Scientist: The target is a MarR family winged helix-turn-helix transcriptional regulator from Pseudomonas.

Target sequence: MFDLQNIGTQQTAMEAFFFGYQAFTAKADEMLARRGLSRVHHRILFFIGKYPGLSMKQLLGYLGVSKQALNTPLRQLLEMDLVESLAAEDDKRKRLLGLTREGAKLELALRREQAKLLQRAFGEAGEAAVEGWLRVNQALGRAHQAATVQE

Starting minibinder: RRFTEEELEAARVYVERAIAVGSRDSFRMLGRFFVRDYGGASSDDGSNDSELRKLARRVIERYRERR

Predicted complex (target, then binder):
Amino acid sequence: MFDLQNIGTQQTAMEAFFFGYQAFTAKADEMLARRGLSRVHHRILFFIGKYPGLSMKQLLGYLGVSKQALNTPLRQLLEMDLVESLAAEDDKRKRLLGLTREGAKLELALRREQAKLLQRAFGEAGEAAVEGWLRVNQALGRAHQAATVQE
Amino acid sequence: RRFTEEELEAARVYVERAIAVGSRDSFRMLGRFFVRDYGGASSDDGSNDSELRKLARRVIERYRERR
């Protein structure tokens, strides 16, 4: 049993979390960079792919960014034909967003590369370690989500 | 037209997500996705996209039932 108050254990956990996240994103970052894209484009593709037909307002809410910060990367995705836009039936000034065939392919490919890393790490660590990892990360996520949503 | 396995899987995932959202807007976007990128087939000529077309038809029927 780890001593949770031990500074060496905490420092080890911080380093493991940092390098683990770095490894988790590395391949996806390479795939995006080859297309001139970055992490913000990946996040846009993720939410549009998860919620086909979401509005610009909803997308801004999920990303937690300003409209100015969204405009350029979204325009790039539209120009590259990875995302498409459609006027809403109930408000023609409202834009609905979705993936194209090529956007759906890219989003799935990015997710698959990250899933490969997780599958290898989970296989090496074993079921008990995965369960613990989920509990710790979910606890961290709940605290962050509560603070972010208050805004 | 024959689609790669990657194309079919990506479409299948996207369709299932649109169904999960289940709104009028998500079905409109799904309809557009199908017509624009996977449409144009009067063909039932043995192409490998028949399973995707069956799924899209089921989605469109479900949307019409919810109107």

Colleague: Every structure and every effect on binding here is a computed prediction, not a measurement.

Scientist: What do M29V and L30V do in the first round?

Colleague: They are predicted to stabilize the complex, and this variant becomes the parent. In the binder's second helix, M29 spreads across the target's G53, E84, L86 and L96 to G98, whereas V29 touches only G53, L96 and L97. Position 30 has no consistent target contact either way, and binder D25 gains a salt bridge to target K94. Compact valine may seat the helix better, though either mutation could be responsible.

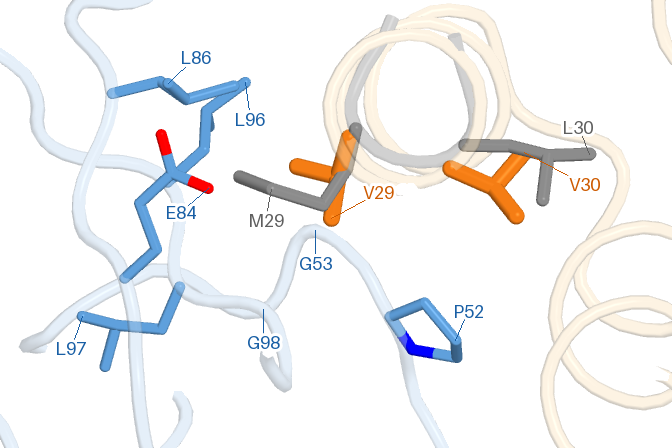
M29V and L30V near target G53, L96 and L97, with old side chains gray, new ones orange and target residues blue. Only one of the repeated predictions is pictured each time, with dashes for its possible hydrogen bonds; the discussion ignores those that don't recur across predictions.

Scientist: How about E7L with R32Y?

Colleague: That pair is predicted to be neutral, so the parent stays. In the first helix, leucine gives up E7's salt bridges to target R101 and K105 but still lies against both. It also removes a negative charge near target E102, which may compensate. Y32 likewise rests on target E84 and L86 without arginine's salt bridge to E84.

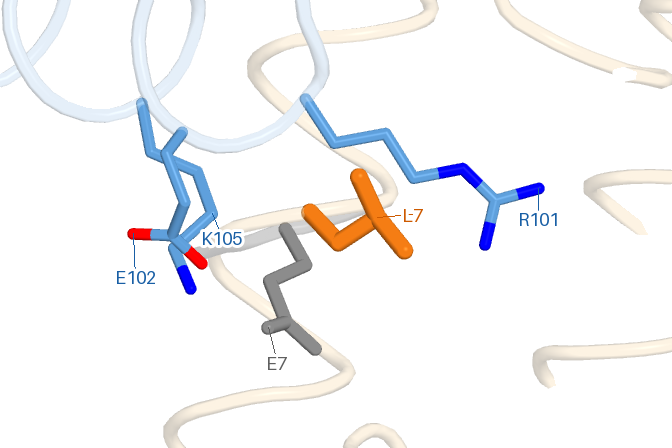
E7L beside target R101, E102 and K105.

Scientist: And R17S with Y38F?

Colleague: Computed binding hardly moves, and neither is kept. R17, in the first helix, pairs with target E107 but sits near the positive R111. Serine drops both interactions, stays against target K50 and P52, and hydrogen-bonds to the backbone of G49, plausibly an even trade. F38 meets target R101 as tyrosine does, so that hydroxyl seems dispensable.

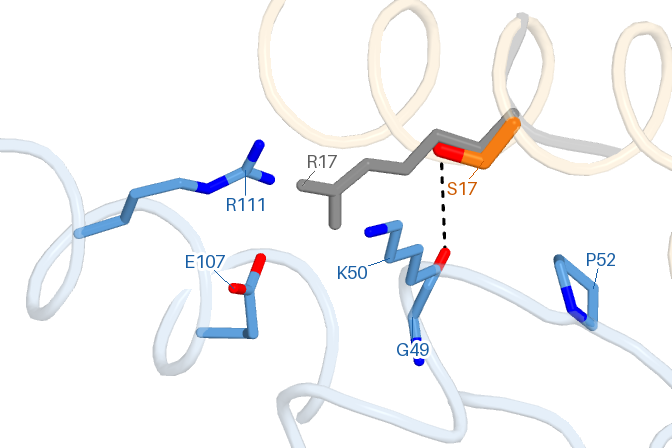
R17S with target G49, K50, P52, E107 and R111.

Scientist: What happens with E9Y and Y38K?

Colleague: Computed binding goes down sharply. Position 9, in the first helix, touches target L108 with either side chain, but K38 loses the contact with target R101. Replacing a ring with a positive charge beside an arginine is a plausible cause, although losing E9's negative charge may also matter.

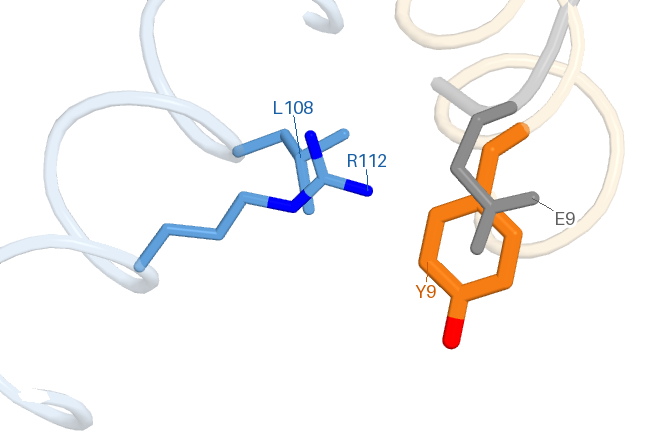
E9Y near target L108 and R112.

Scientist: What about R32K and R36H?

Colleague: Together they are predicted to be deleterious. These second-helix arginines face an acidic patch on the target, R32 pairing with E84 and R36 with D81 and E84. K32 touches only L86, and the shorter, mostly uncharged H36 makes no lasting contact. Since round two tolerates losing R32's bridge, I suspect the cost lies in losing R36's, or both together.

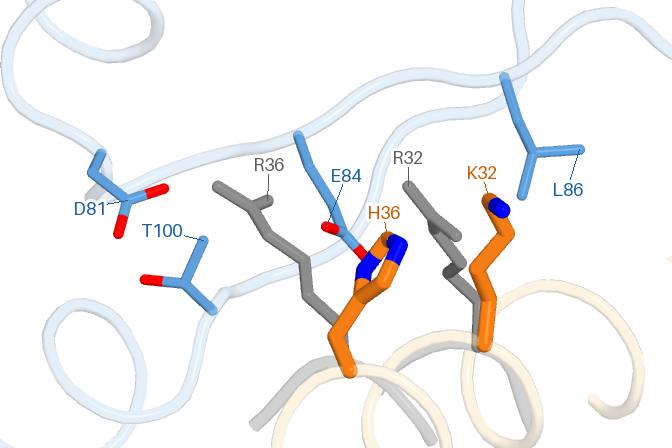
R32K and R36H with target D81, E84 and L86.

Scientist: Suppose the mutations are V29F and Y63K?

Colleague: They are predicted to destabilize the complex severely. F29 extends to target E84, L86 and G98, much as the original methionine does, while K63 in the third helix loses tyrosine's faint contact with target E89. The ring may be too bulky for this spot, or K63 may unsettle the binder itself.

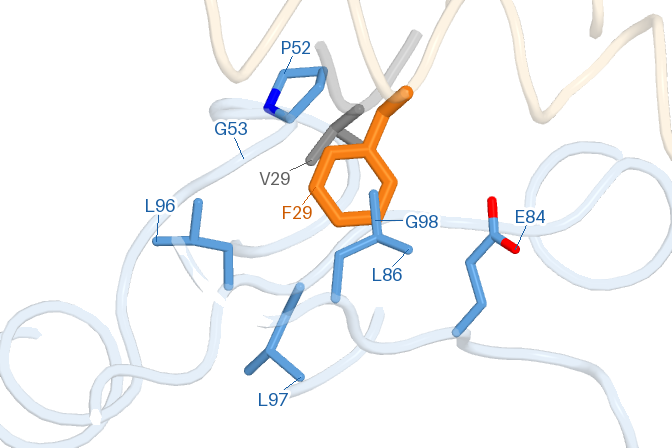
V29F among target G53, E84, L86 and L96 to G98.

Scientist: How do Y14F and V29I fare?

Colleague: The combination is computed to be unfavorable. In the first helix, F14 still lies on target G49, P52 and L99, but without a hydroxyl it cannot hydrogen-bond to the L99 backbone. I29 adds contacts with target P52, L86 and G98. The lost bond or the extra bulk could explain it; touching more of the target is no guarantee of improvement.

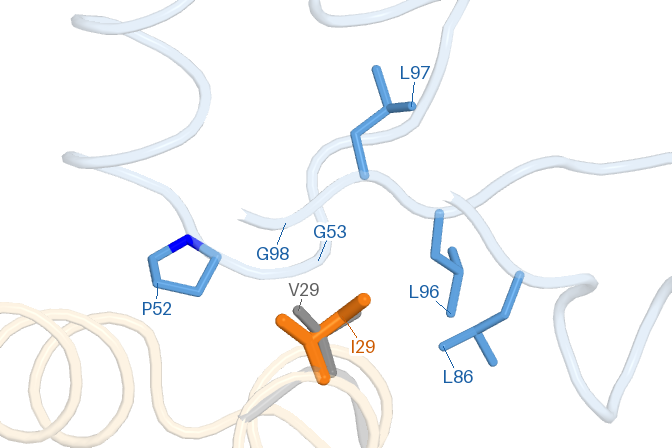
V29I with target P52, G53, L86 and L96 to G98.

Scientist: And Y14F paired with A10F?

Colleague: Computed binding falls a long way. F10 meets the same target residues as alanine: A104, K105 and L108. F14 lacks the backbone bond and shifts from G49 and P52 toward A104, while binder E7 loses its bridge to K105. My inference is that a large ring at position 10 displaces the first helix.

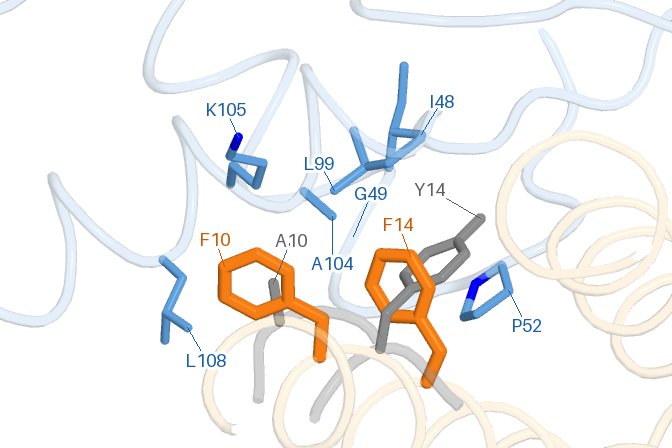
Y14F and A10F near target G49, P52, L99, A104, K105 and L108.

Scientist: What comes of R17Y with R32K?

Colleague: They are predicted to be strongly deleterious. The binder's placement is too uncertain to read new contacts from. Both parent arginines form salt bridges, to target E107 and E84 respectively, but each is replaced in a neutral round, so the cause remains unclear.

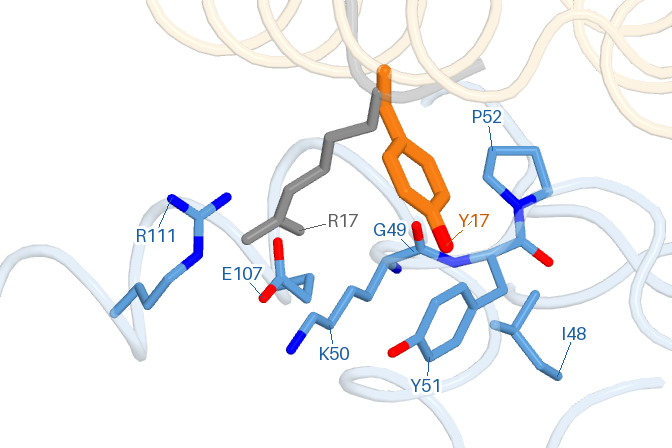
R17Y laid onto the parent's pose, near target K50, P52, E107 and R111.

Scientist: What do S26A and D37L do?

Colleague: Their predicted effect is neutral, and the parent is unchanged. Both are in the second helix. Position 26 only grazes target P52 and G53 with either residue. L37 stays against target R101 but loses aspartate's hydrogen bonding there. New links to target E89 from binder R24 and Y63 may offset that.

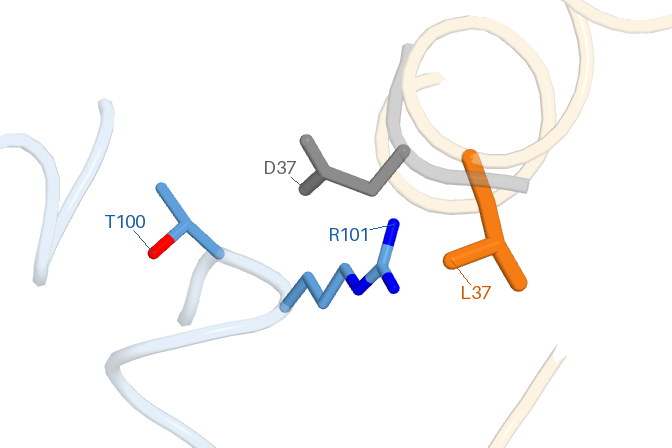
D37L beside target T100 and R101.

Scientist: How about R17S with R28Y?

Colleague: This pair is predicted to be beneficial and becomes the parent. S17 again bonds to the target's G49 backbone. In the second helix, Y28 rests on target E89, giving up arginine's contacts with L86 and A87. Binder R24 and Y63 gain a salt bridge and a hydrogen bond to E89, while R32 loses its bridge to E84. R17S is neutral alongside Y38F, which hints at a role for Y28 without isolating it.

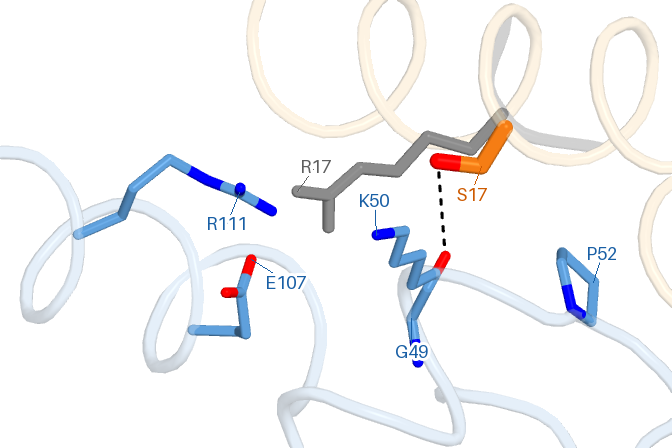
R17S near target G49, K50, P52, E107 and R111.

Scientist: And E9Q with S26Y?

Colleague: These are computed to be highly unfavorable. Q9 keeps the contact with target L108 but has no charge. Where serine touches just P52, Y26 spreads over the target loop from Y51 to G53, and binder Y63 loses its packing against E89. The ring may crowd that loop, though E9Q could contribute.

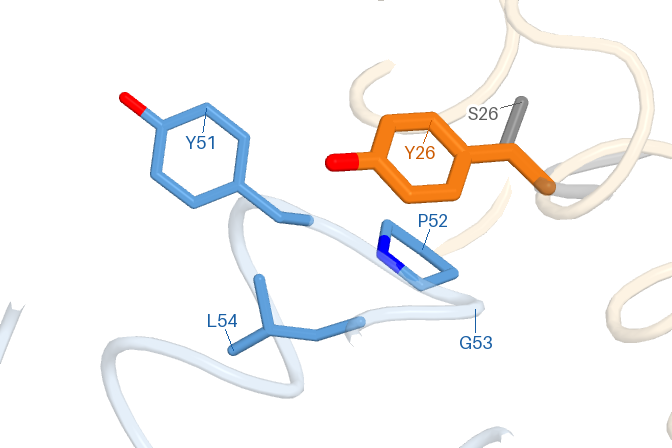
S26Y against target Y51, P52, G53 and L54.

Scientist: What about S26A with I60M?

Colleague: Computed binding stays about level, so neither carries forward. A26 sits on target P52 as serine does, and position 60, in the third helix, has no regular contact before or after. Small size seems to matter more at 26 than the hydroxyl.

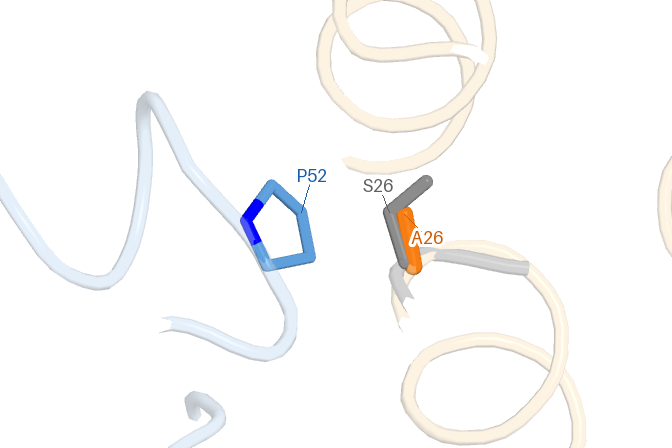
S26A next to target P52.

Scientist: How do E9K and V21M turn out?

Colleague: They are predicted to destabilize the complex. K9 only brushes target L108, while M21, in the first helix, meets target Y51 as valine does. Reversing the charge near target R112 could be costly. Every variant replacing E9 fares worse, but each carries another mutation too.

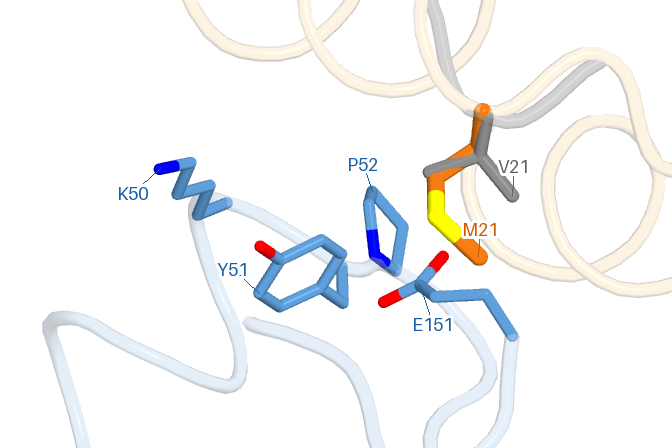
V21M near target K50, Y51 and P52.

Scientist: And R1L with E7T?

Colleague: Computed binding goes down. L1, in the opening loop, removes a positive charge near target R101 and makes no stable contact. T7 still touches R101 but loses the salt bridges and all contact with target K105. Leucine lacks those bridges too, yet reaches K105 and is tolerated, so keeping that contact may be what counts.

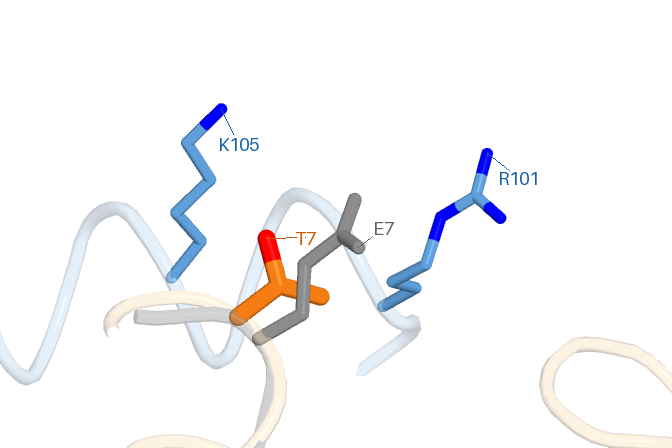
E7T beside target R101 and K105.

Scientist: What is the effect of E7D and F33Y?

Colleague: They are computed to be favorable, and both are kept. D7 retains the salt bridges to target R101 and K105, and the shorter acid no longer sits close to E102. In the second helix, Y33 keeps phenylalanine's contacts with target T100 and A104 but leaves L99 and R101. Reduced repulsion could explain the gain; the contacts show no clear advantage for Y33.

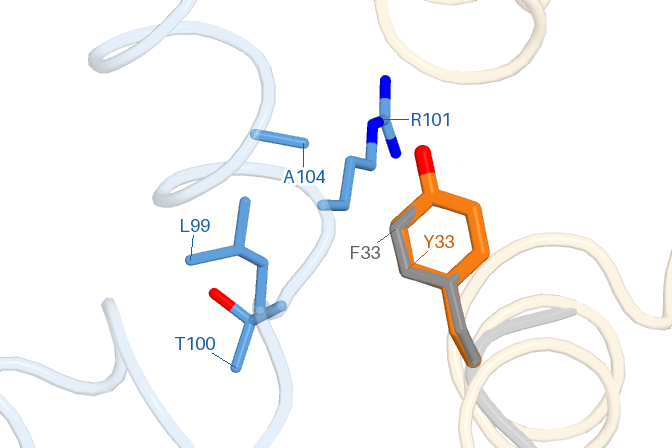
F33Y with target L99, T100, R101 and A104.

Scientist: Which design is best overall?

Colleague: That one, with E7D, R17S, R28Y, M29V, L30V and F33Y. Its predicted binding is far better than the starting design's, and its modelled interface is confident.

Final sequence: RRFTEEDLEAARVYVESAIAVGSRDSFYVVGRYFVRDYGGASSDDGSNDSELRKLARRVIERYRERR

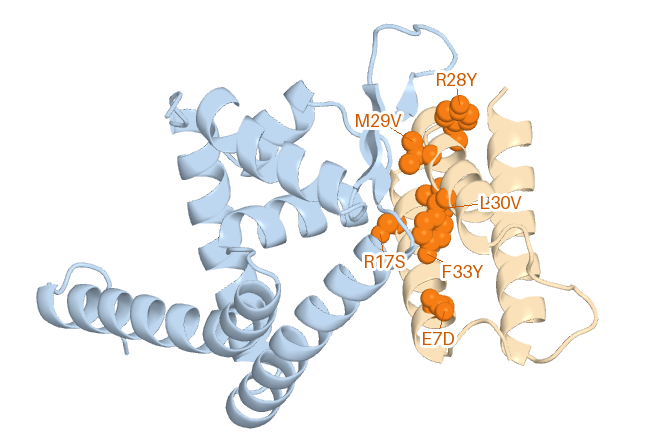
The final complex, with the target pale blue, the binder pale orange and side chains that differ from the start as orange spheres.

Scientist: So what does this target want from a binder?

Colleague: With the caution that the mutations come in pairs, the predictions favor compact side chains where the first two helices lie close to it: A10 against target A104, K105 and L108, serine or alanine at 26 against P52, and V29 against G53 and L96. They favor Y14 and S17 hydrogen-bonding to the target backbone at L99 and G49, and aromatic rings at 28, 33 and 38 against target E89, A104 and R101 respectively.

Around these, they favor complementary charges: binder D7 for target R101 and K105, E9 for R112, R24 for E89, D25 for K94, and R36 for D81 and E84. They argue against bulky rings at 10, 26 and 29, lysine at 38, and giving up E9's charge, Y14's hydroxyl or R36's salt bridges.